Substitutions in an antibody Fv against a Methanobrevibacter tetratricopeptide repeat protein

The binder covers two helical stretches and the short loop between them on a tetratricopeptide repeat protein from Methanobrevibacter. This surface mixes isoleucines and tyrosines with lysines and exposed backbone.

Target sequence: MQCKSKNDFENILRMKEIADIYNATGQYGKSKKYHETIIDICEKHPKNEKMLIMKINSLNHLKKSYKSLETTNELLNLNPYNIDALINIANHIKETEHV

Starting Fv: VH: EVQLVQSGAEVKKPGESLKISCKGSGYTSTFFLIGWVRQMPGKGLEWMGDIFPEDGFTTYSEKFKVQVTISADKSISTAYLQWSSLKASDTAMYYCARTGEQSDDNISWAYEYWGQGTLVTVSS VL: DIVMTQTPLSLSVTPGQPASISCRSSQSVLNSNGNTYLHWYLQKPGQSPQLLIYKVSNRASGVPDRFSGSGSGTDFTLKISRVEAEDVGVYYCSQGTQLPYTFGQGTKVEIK

Predicted complex (target, then binder):
Amino acid sequence: MQCKSKNDFENILRMKEIADIYNATGQYGKSKKYHETIIDICEKHPKNEKMLIMKINSLNHLKKSYKSLETTNELLNLNPYNIDALINIANHIKETEHV
Amino acid sequence: EVQLVQSGAEVKKPGESLKISCKGSGYTSTFFLIGWVRQMPGKGLEWMGDIFPEDGFTTYSEKFKVQVTISADKSISTAYLQWSSLKASDTAMYYCARTGEQSDDNISWAYEYWGQGTLVTVSS
Amino acid sequence: DIVMTQTPLSLSVTPGQPASISCRSSQSVLNSNGNTYLHWYLQKPGQSPQLLIYKVSNRASGVPDRFSGSGSGTDFTLKISRVEAEDVGVYYCSQGTQLPYTFGQGTKVEIK
């Protein structure tokens, strides 16, 4: 029997797949709407590590750098060794150095 | 062979509700969009919106967003266009259309398949 | 919204002669992914629209090679090298690059 957060996570994975297809095929408005919905679902599970990772992914797609780093800090508060959080910080540092 | 069969012509009075349907058959893929296109008498084509039937996610032209509801029931391969309160200005032909199969060289979102149309007449 | 403007709006053609229809968009329909989502549809008298050309120049399945599409940016052309009686109807260009998707106002092609 799956819990509510597991069902929501499966929905998010499918929505991300669809958003990626829309983005790759130039349907940017639709991709944006999918990512916004993903974020709304993730915010129902604020202490779920996998949900925070997916929220960061969607915020990055939406170019919401400040919110992405803010969410990354929340993730590190739950798990200081989270690899996805550390990678996200490193990527933001690299982007600011390339200006 | 992909086919789209629409519900029959409707004659309605202003203020009445209406739900028209678009039933598909012959599908070999699950990733396609169903769009609705209006053609007013003697006029051209207008995109109203579309739906991804698998998850029910809809996108509307802003012009139609508050006037119609697009929905789908994937278990019977059917999309719907619905009005809660018809106006005389809703008198038109309504087409459903489906995107084709997508490939690396053919990703276009063009409407490859079209229903026969549903004529909706709204008059007192 | 991207406005699609077709010229001419009506065209009478002697059978066997060429025809050319212009479609101009109010802004570029070139997507940042390199694709141009500019399509052409034909609506024959009393029929549903049918896809003729997708992404500027690609013929849909079953469309004869006398139909060709070209153009870039904001200016696009549909050509019929030799018009036949079955080619009568209204031709629409459309763009699928930016929501809302839009159609041109249509070009009616008739035989003289």
């Amino acid at each position: 029997m799956q819990c509510k957060s597991k069902n929501d996570f499966e929905n998010i994975l499918r929505m991300k797949e669809i958003a990626d297809i829309y983005n790759a095929t130039g349907q940017y408005g639709k991709s944006k709407k999918y990512h916004e919905t993903i974020i709304d679902i993730c915010e129902k599970h604020p202490k779920n590590e996998k949900m925070l990772i997916m929220k960061i992914n969607s915020l990055n797609h939406l170019k919401k750098s400040y919110k992405s780093l803010e969410t990354t800090n929340e993730l590190l508060n739950l798990n200081p060794y989270n690899i996805d959080a550390l990678i996200n910080i490193a990527n933001h540092i690299k982007e600011t150095e390339h200006v | 062979e992909v086919q789209l069969v629409q519900s029959g012509a409707e004659v309605k009075k202003p203020g009445e509700s209406l739900k028209i349907s678009c039933k598909g058959s012959g599908y070999t893929s699950t990733f396609f969009l169903i769009g609705w296109v209006r053609q007013m008498p003697g006029k051209g084509l207008e995109w109203m919106g579309d739906i991804f039937p698998e998850d029910g996610f809809t996108t509307y032209s802003e012009k139609f967003k508050v006037q119609v509801t697009i929905s789908a029931d994937k278990s019977i391969s059917t999309a719907y266009l619905q009005w809660s309160s018809l106006k005389a200005s809703d008198t038109a032909m309504y087409y459903c259309a489906r995107t084709g199969e997508q490939s690396d060289d053919n990703i276009s979102w063009a409407y490859e398949y079209w229903g026969q149309g549903t004529l909706v007449t709204v008059s007192s | 919204d991207i406005v699609m403007t077709q010229t001419p709006l009506s065209l009478s053609v002697t059978p066997g002669q060429p025809a050319s229809i212009s479609c101009r968009s109010s802004q570029s329909v070139l997507n940042s992914n390199g694709n141009t989502y500019l399509h052409w549809y034909l609506q024959k008298p009393g029929q549903s629209p049918q896809l003729l050309i997708y992404k500027v120049s690609n013929r849909a399945s079953g469309v004869p090679d006398r139909f060709s599409g070209s153009g870039s940016g904001t200016d696009f052309t549909l050509k019929i090298s030799r018009v036949e009686a079955e080619d009568v109807g209204v031709y629409y260009c459309s763009q699928g690059t930016q929501l809302p998707y839009t159609f041109g106002q249509g070009t009616k092609v008739e035989i003289k």

HC and LC mark the binder's heavy and light chains, each numbered sequentially. All structures and binding effects described here are computed predictions, not laboratory measurements. Each round makes one substitution in the template, the best design so far.

1. Q: What does HC D104Y, in CDR-H3, do? A: It is predicted to be deleterious. The aspartate has no lasting contact with the target, and the tyrosine variant cannot be placed reliably, so the contacts do not explain the loss.

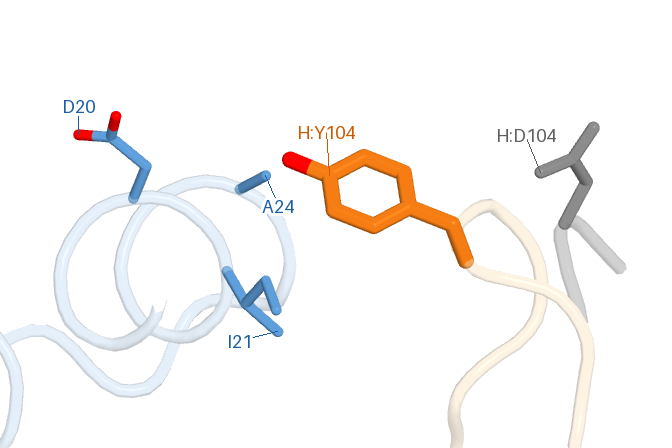
HC D104Y is overlaid on the template's pose near target Asp20, Ile21 and Ala24, with the old side chain gray, the new one orange and target residues blue. Dashes in these pictures mark polar contacts in a single prediction; only those that persist from model to model count as bonds in the text.

2. Q: Does adding a methyl group in CDR-L3, with LC G96A, matter? A: It is predicted to be neutral, and the template stays. Glycine and alanine both hydrogen-bond to target Gln27 through their backbone. Elsewhere, HC Asp55 settles against target Tyr34, without evident benefit.

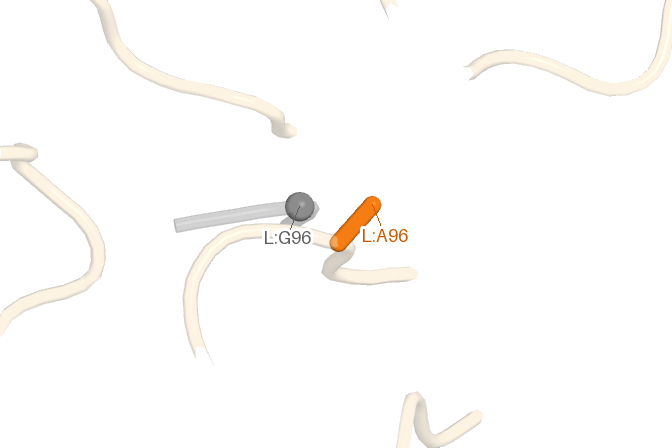
LC G96A is seen in close-up.

3. Q: How does LC S32L, in CDR-L1, fare? A: The calculation disfavors it. Serine hydrogen-bonds to target Tyr28, which a leucine side chain cannot do. That may be why the variant's binding mode is uncertain.

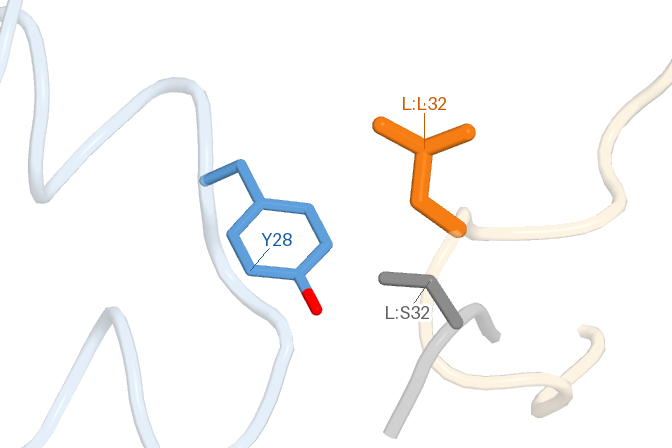
LC S32L appears beside target Tyr28.

4. Q: What about an aromatic ring in CDR-L3, with LC G96Y? A: This variant is expected to be a stronger binder and becomes the template. Tyrosine keeps glycine's backbone hydrogen bond to target Gln27 and adds no new contact, leaving the gain unexplained.

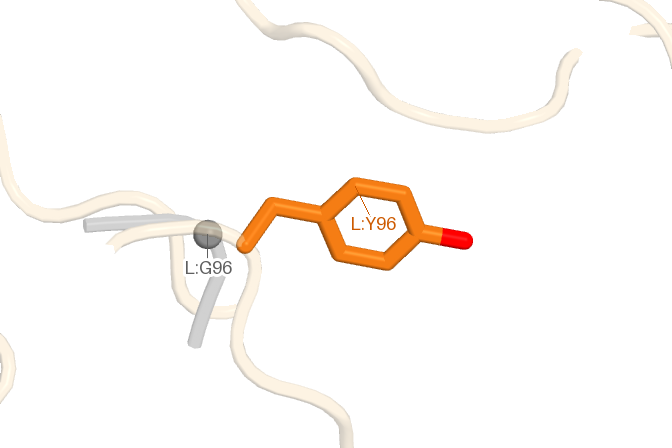
The site of LC G96Y is shown up close.

5. Q: What follows from HC F31L, in CDR-H1? A: The result is inferior by the score. Phenylalanine rests against target Ile18, Ile21 and Tyr22, while the leucine variant has no dependable placement. The smaller side chain probably covers this hydrophobic patch less well.

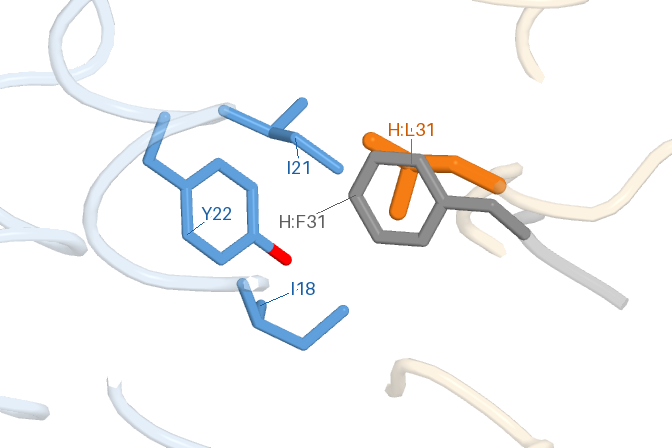
HC F31L is shown with target Ile18, Ile21 and Tyr22.

6. Q: What happens when HC D55V removes a charge from CDR-H2? A: It is predicted to be strongly deleterious. Aspartate lies against target Tyr34 and hydrogen-bonds to it, and with valine the complex is poorly defined. Valine's side chain cannot accept that bond, a likely cause.

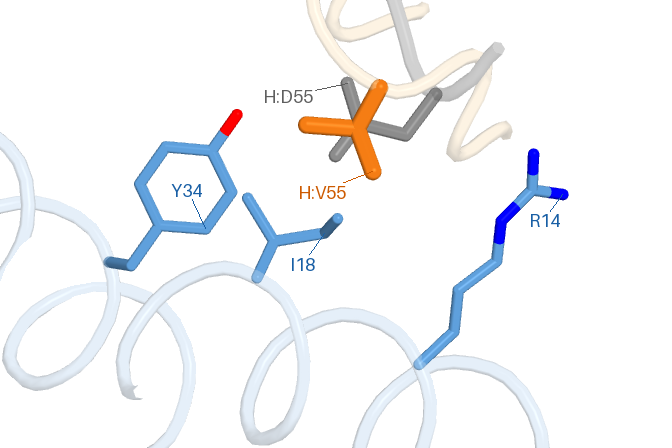
HC D55V is shown with target Arg14, Ile18 and Tyr34.

7. Q: How does HC W109R, in CDR-H3, compare? A: A much weaker binder is expected. Tryptophan spreads across target Tyr22, Thr25 and Gln27, whereas the arginine variant finds no convincing fit. A flexible, charged chain seems a poor replacement for the broad ring.

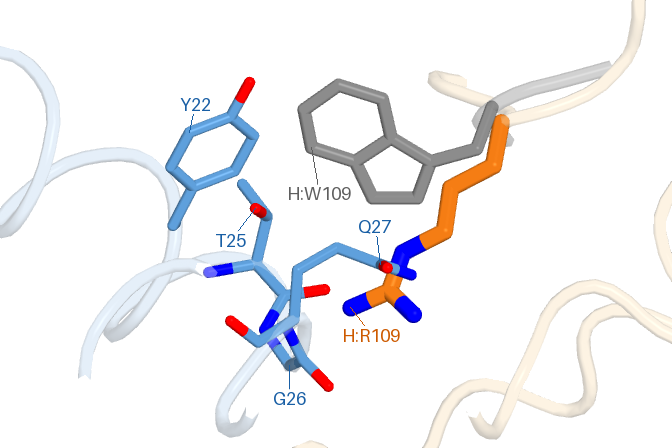
HC W109R is overlaid on the template's pose by target Tyr22, Thr25, Gly26 and Gln27.

8. Q: And LC N31F, in CDR-L1? A: It is heavily disfavored by the calculation. Asparagine nestles against target Gly26 and Tyr28, hydrogen-bonding to the glycine's backbone and to the tyrosine. Phenylalanine is bulkier and can form neither bond, which plausibly explains why no clear arrangement emerges.

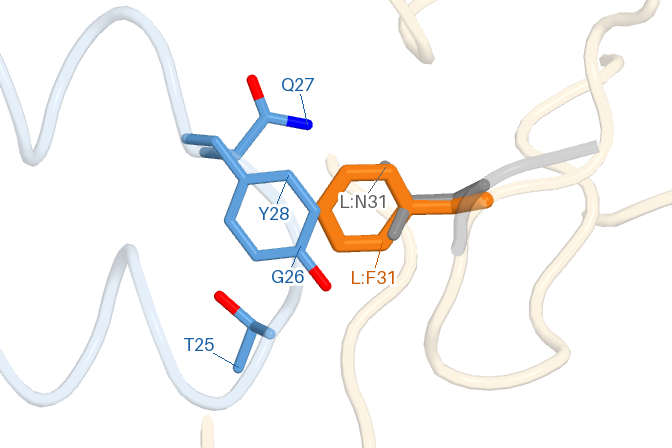
LC N31F is overlaid on the template's pose beside target Thr25 through Tyr28.

9. Q: What does HC Q102I, in CDR-H3, do? A: It is far superior by the score and joins LC Tyr96 in the template. Glutamine has no persistent partner, but isoleucine meets target Ile21, a hydrophobic pairing that probably contributes to the gain. Other contacts change too. HC Leu33 now touches target Lys30, and HC Thr59 hydrogen-bonds to that lysine. Meanwhile, HC Phe31 leaves target Ile21 and Tyr22, and LC Asn33 loses a bond to the backbone of target Thr25.

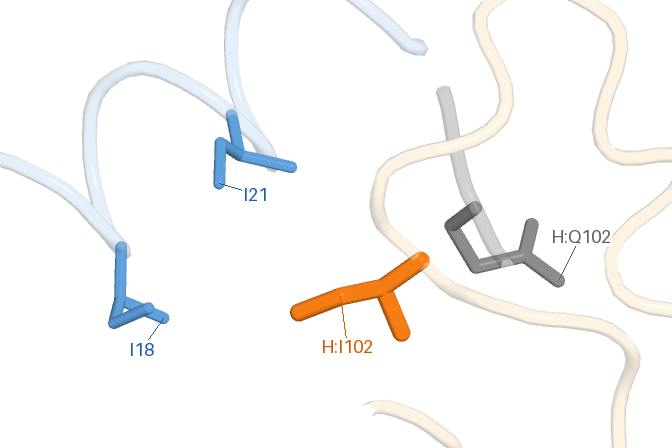
HC Q102I appears with target Ile18 and Ile21.

10. Q: What comes of enlarging a CDR-H1 side chain with HC L33F? A: The variant is expected to bind much more weakly. Leucine sits against target Lys30, and with phenylalanine the binder's position is doubtful. The rigid ring may be too large for this space.

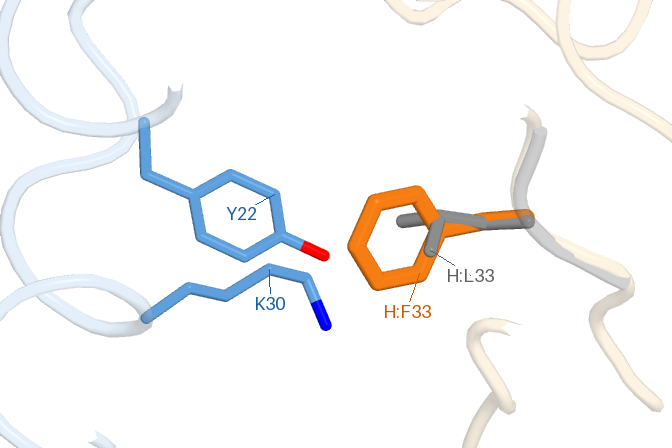
HC L33F is overlaid on the template's pose near target Tyr22 and Lys30.

11. Q: How does LC Y37Q, in CDR-L1, fare? A: The calculation strongly disfavors it. Tyrosine hydrogen-bonds to the backbone of target Thr25, while the glutamine variant yields no trustworthy complex. Glutamine can also donate a hydrogen bond, but may lack the necessary reach and rigidity.

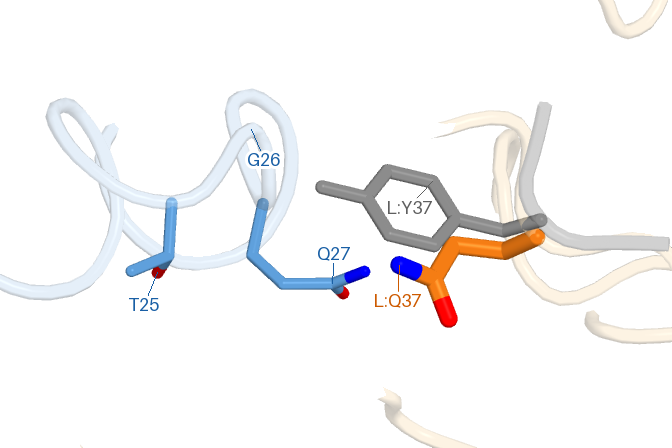
LC Y37Q is overlaid on the template's pose by target Thr25, Gly26 and Gln27.

12. Q: What about exchanging polar residues in CDR-H2, with HC T59Q? A: By the score, it is far inferior. Threonine hydrogen-bonds to target Lys30 and leans on target Lys33. The variant's geometry is unresolved, but the longer glutamine may fit poorly beside these lysines.

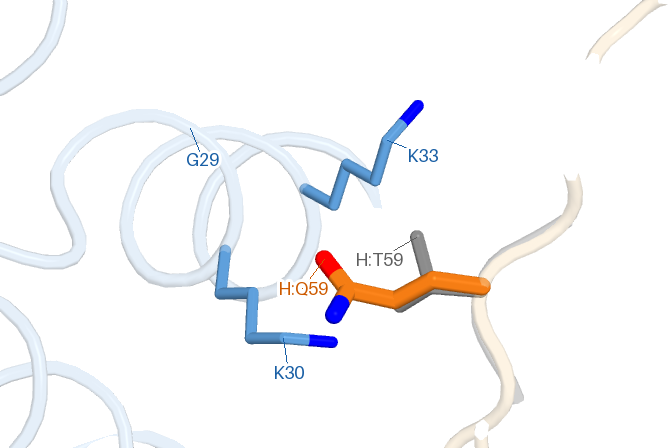
HC T59Q is overlaid on the template's pose near target Gly29, Lys30 and Lys33.

13. Q: What does a charge in CDR-H3, from HC I107E, bring? A: The predicted effect is highly deleterious. Isoleucine presses against target Thr25, whereas glutamate holds no stable contact, and HC Ile102 also loses target Ile21. A nonpolar neighbor probably suits the threonine's methyl group better.

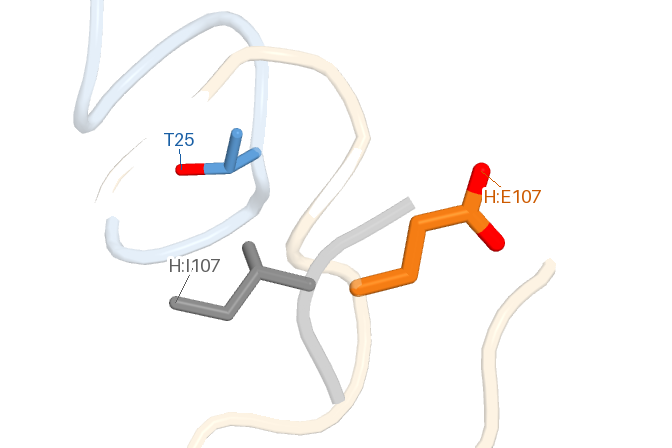
HC I107E appears beside target Thr25.

14. Q: How does HC D55V, in CDR-H2, behave now that the template carries HC Ile102? A: Again a much weaker binder is expected. Aspartate still touches and hydrogen-bonds to target Tyr34, and the valine variant again cannot be positioned with confidence. This polar contact appears to matter in both backgrounds.

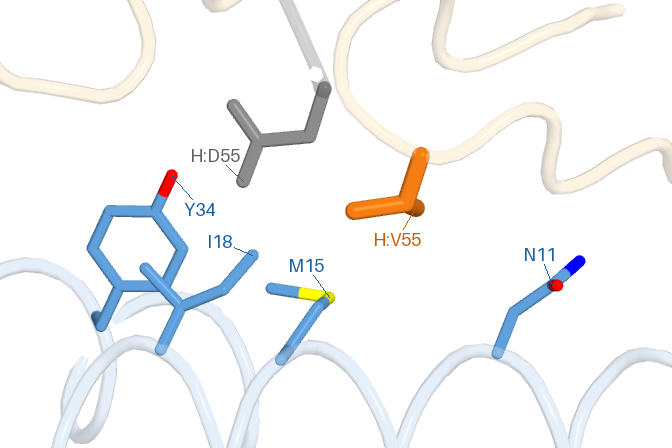
HC D55V is shown with target Asn11, Met15, Ile18 and Tyr34.

15. Q: What if LC Y37F removes a hydroxyl from CDR-L1? A: It is predicted to be strongly deleterious. The hydrogen bond to the backbone of target Thr25 gives way to contact with target Gly26, and the binder shifts. HC Leu33 and HC Thr59 lose target Lys30, and HC Ile102 loses target Ile21. Together with round 11, this suggests that the site needs a hydrogen-bonding group held just where tyrosine holds it.

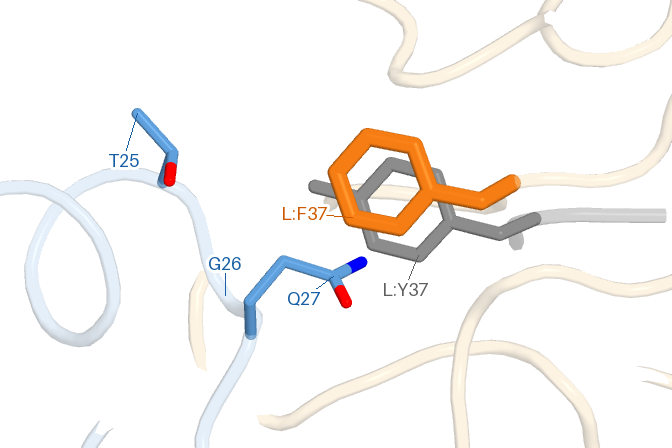
LC Y37F is shown with target Thr25, Gly26 and Gln27.

16. Q: How does an uncharged amide fare in CDR-H3, with HC I107Q? A: It is far inferior by the score. Isoleucine's contact with target Thr25 disappears and glutamine finds no regular partner, although HC Ile102 gains target Ile18. Since glutamate and glutamine both fare badly, lost nonpolar contact is a likelier cause than charge alone.

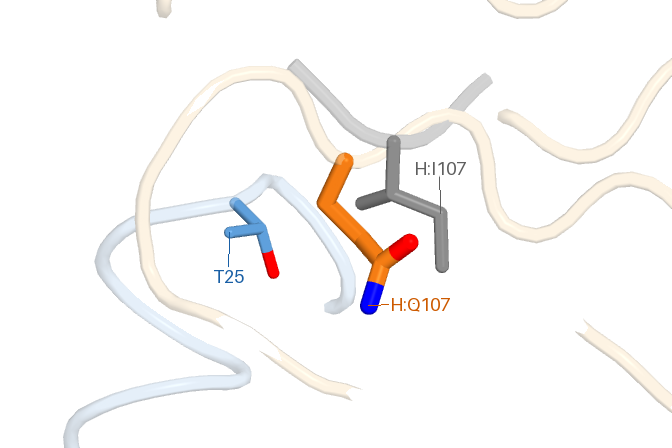
HC I107Q appears beside target Thr25.

17. Q: What does a larger ring in CDR-H2, from HC F52W, do? A: The calculation disfavors it by a wide margin. Phenylalanine lies against target Ile18, while the tryptophan variant has no reliable orientation. Both are aromatic, so size or shape is the probable difficulty.

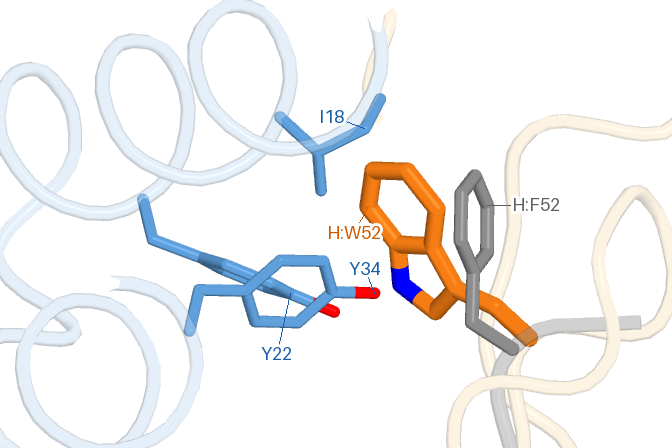
HC F52W is overlaid on the template's pose near target Ile18, Tyr22 and Tyr34.

The best design overall carries LC G96Y and HC Q102I. It is expected to be a much stronger binder than the start, and its interface is predicted with moderate confidence.

Final Fv: VH: EVQLVQSGAEVKKPGESLKISCKGSGYTSTFFLIGWVRQMPGKGLEWMGDIFPEDGFTTYSEKFKVQVTISADKSISTAYLQWSSLKASDTAMYYCARTGEISDDNISWAYEYWGQGTLVTVSS VL: DIVMTQTPLSLSVTPGQPASISCRSSQSVLNSNGNTYLHWYLQKPGQSPQLLIYKVSNRASGVPDRFSGSGSGTDFTLKISRVEAEDVGVYYCSQYTQLPYTFGQGTKVEIK

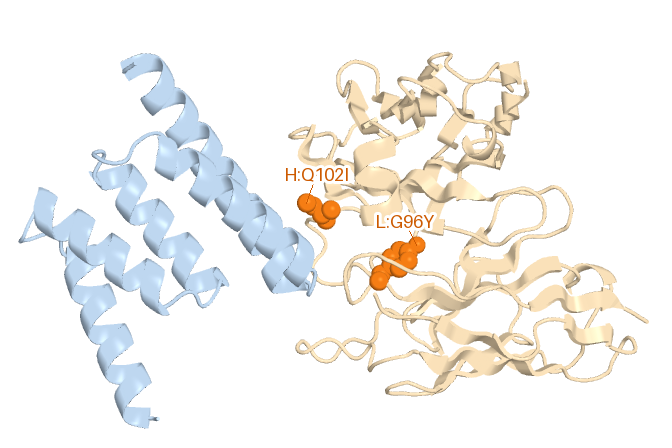
The whole final complex shows the target in pale blue and the binder in pale orange, with the side chains from LC G96Y and HC Q102I as orange spheres.

What does this target want from a binder? Along the first helix, the predictions favor hydrophobic side chains: HC Phe31 and HC Phe52 on target Ile18, HC Ile102 on target Ile21, HC Ile107 on target Thr25, and HC Trp109 across target Tyr22, Thr25 and Gln27.

Around the loop, they favor well-placed hydrogen bonds: LC Tyr37 to the backbone of target Thr25, LC Asn31 to target Gly26 and Tyr28, and LC Ser32 to target Tyr28. Tyrosine is preferred to glycine or alanine at LC 96, for reasons the contacts leave open.

On the second helix, they favor short polar partners, HC Asp55 for target Tyr34 and HC Thr59 for target Lys30, with HC Leu33 alongside. HC Asp50 forms a salt bridge to that lysine and HC Phe57 covers target Lys33 and Tyr34, though no round tests either.

The predictions argue against stripping away these hydrogen-bonding groups, putting polar or charged residues at HC 107 or arginine at HC 109, shrinking HC 31, or enlarging HC 33, HC 52 or HC 59.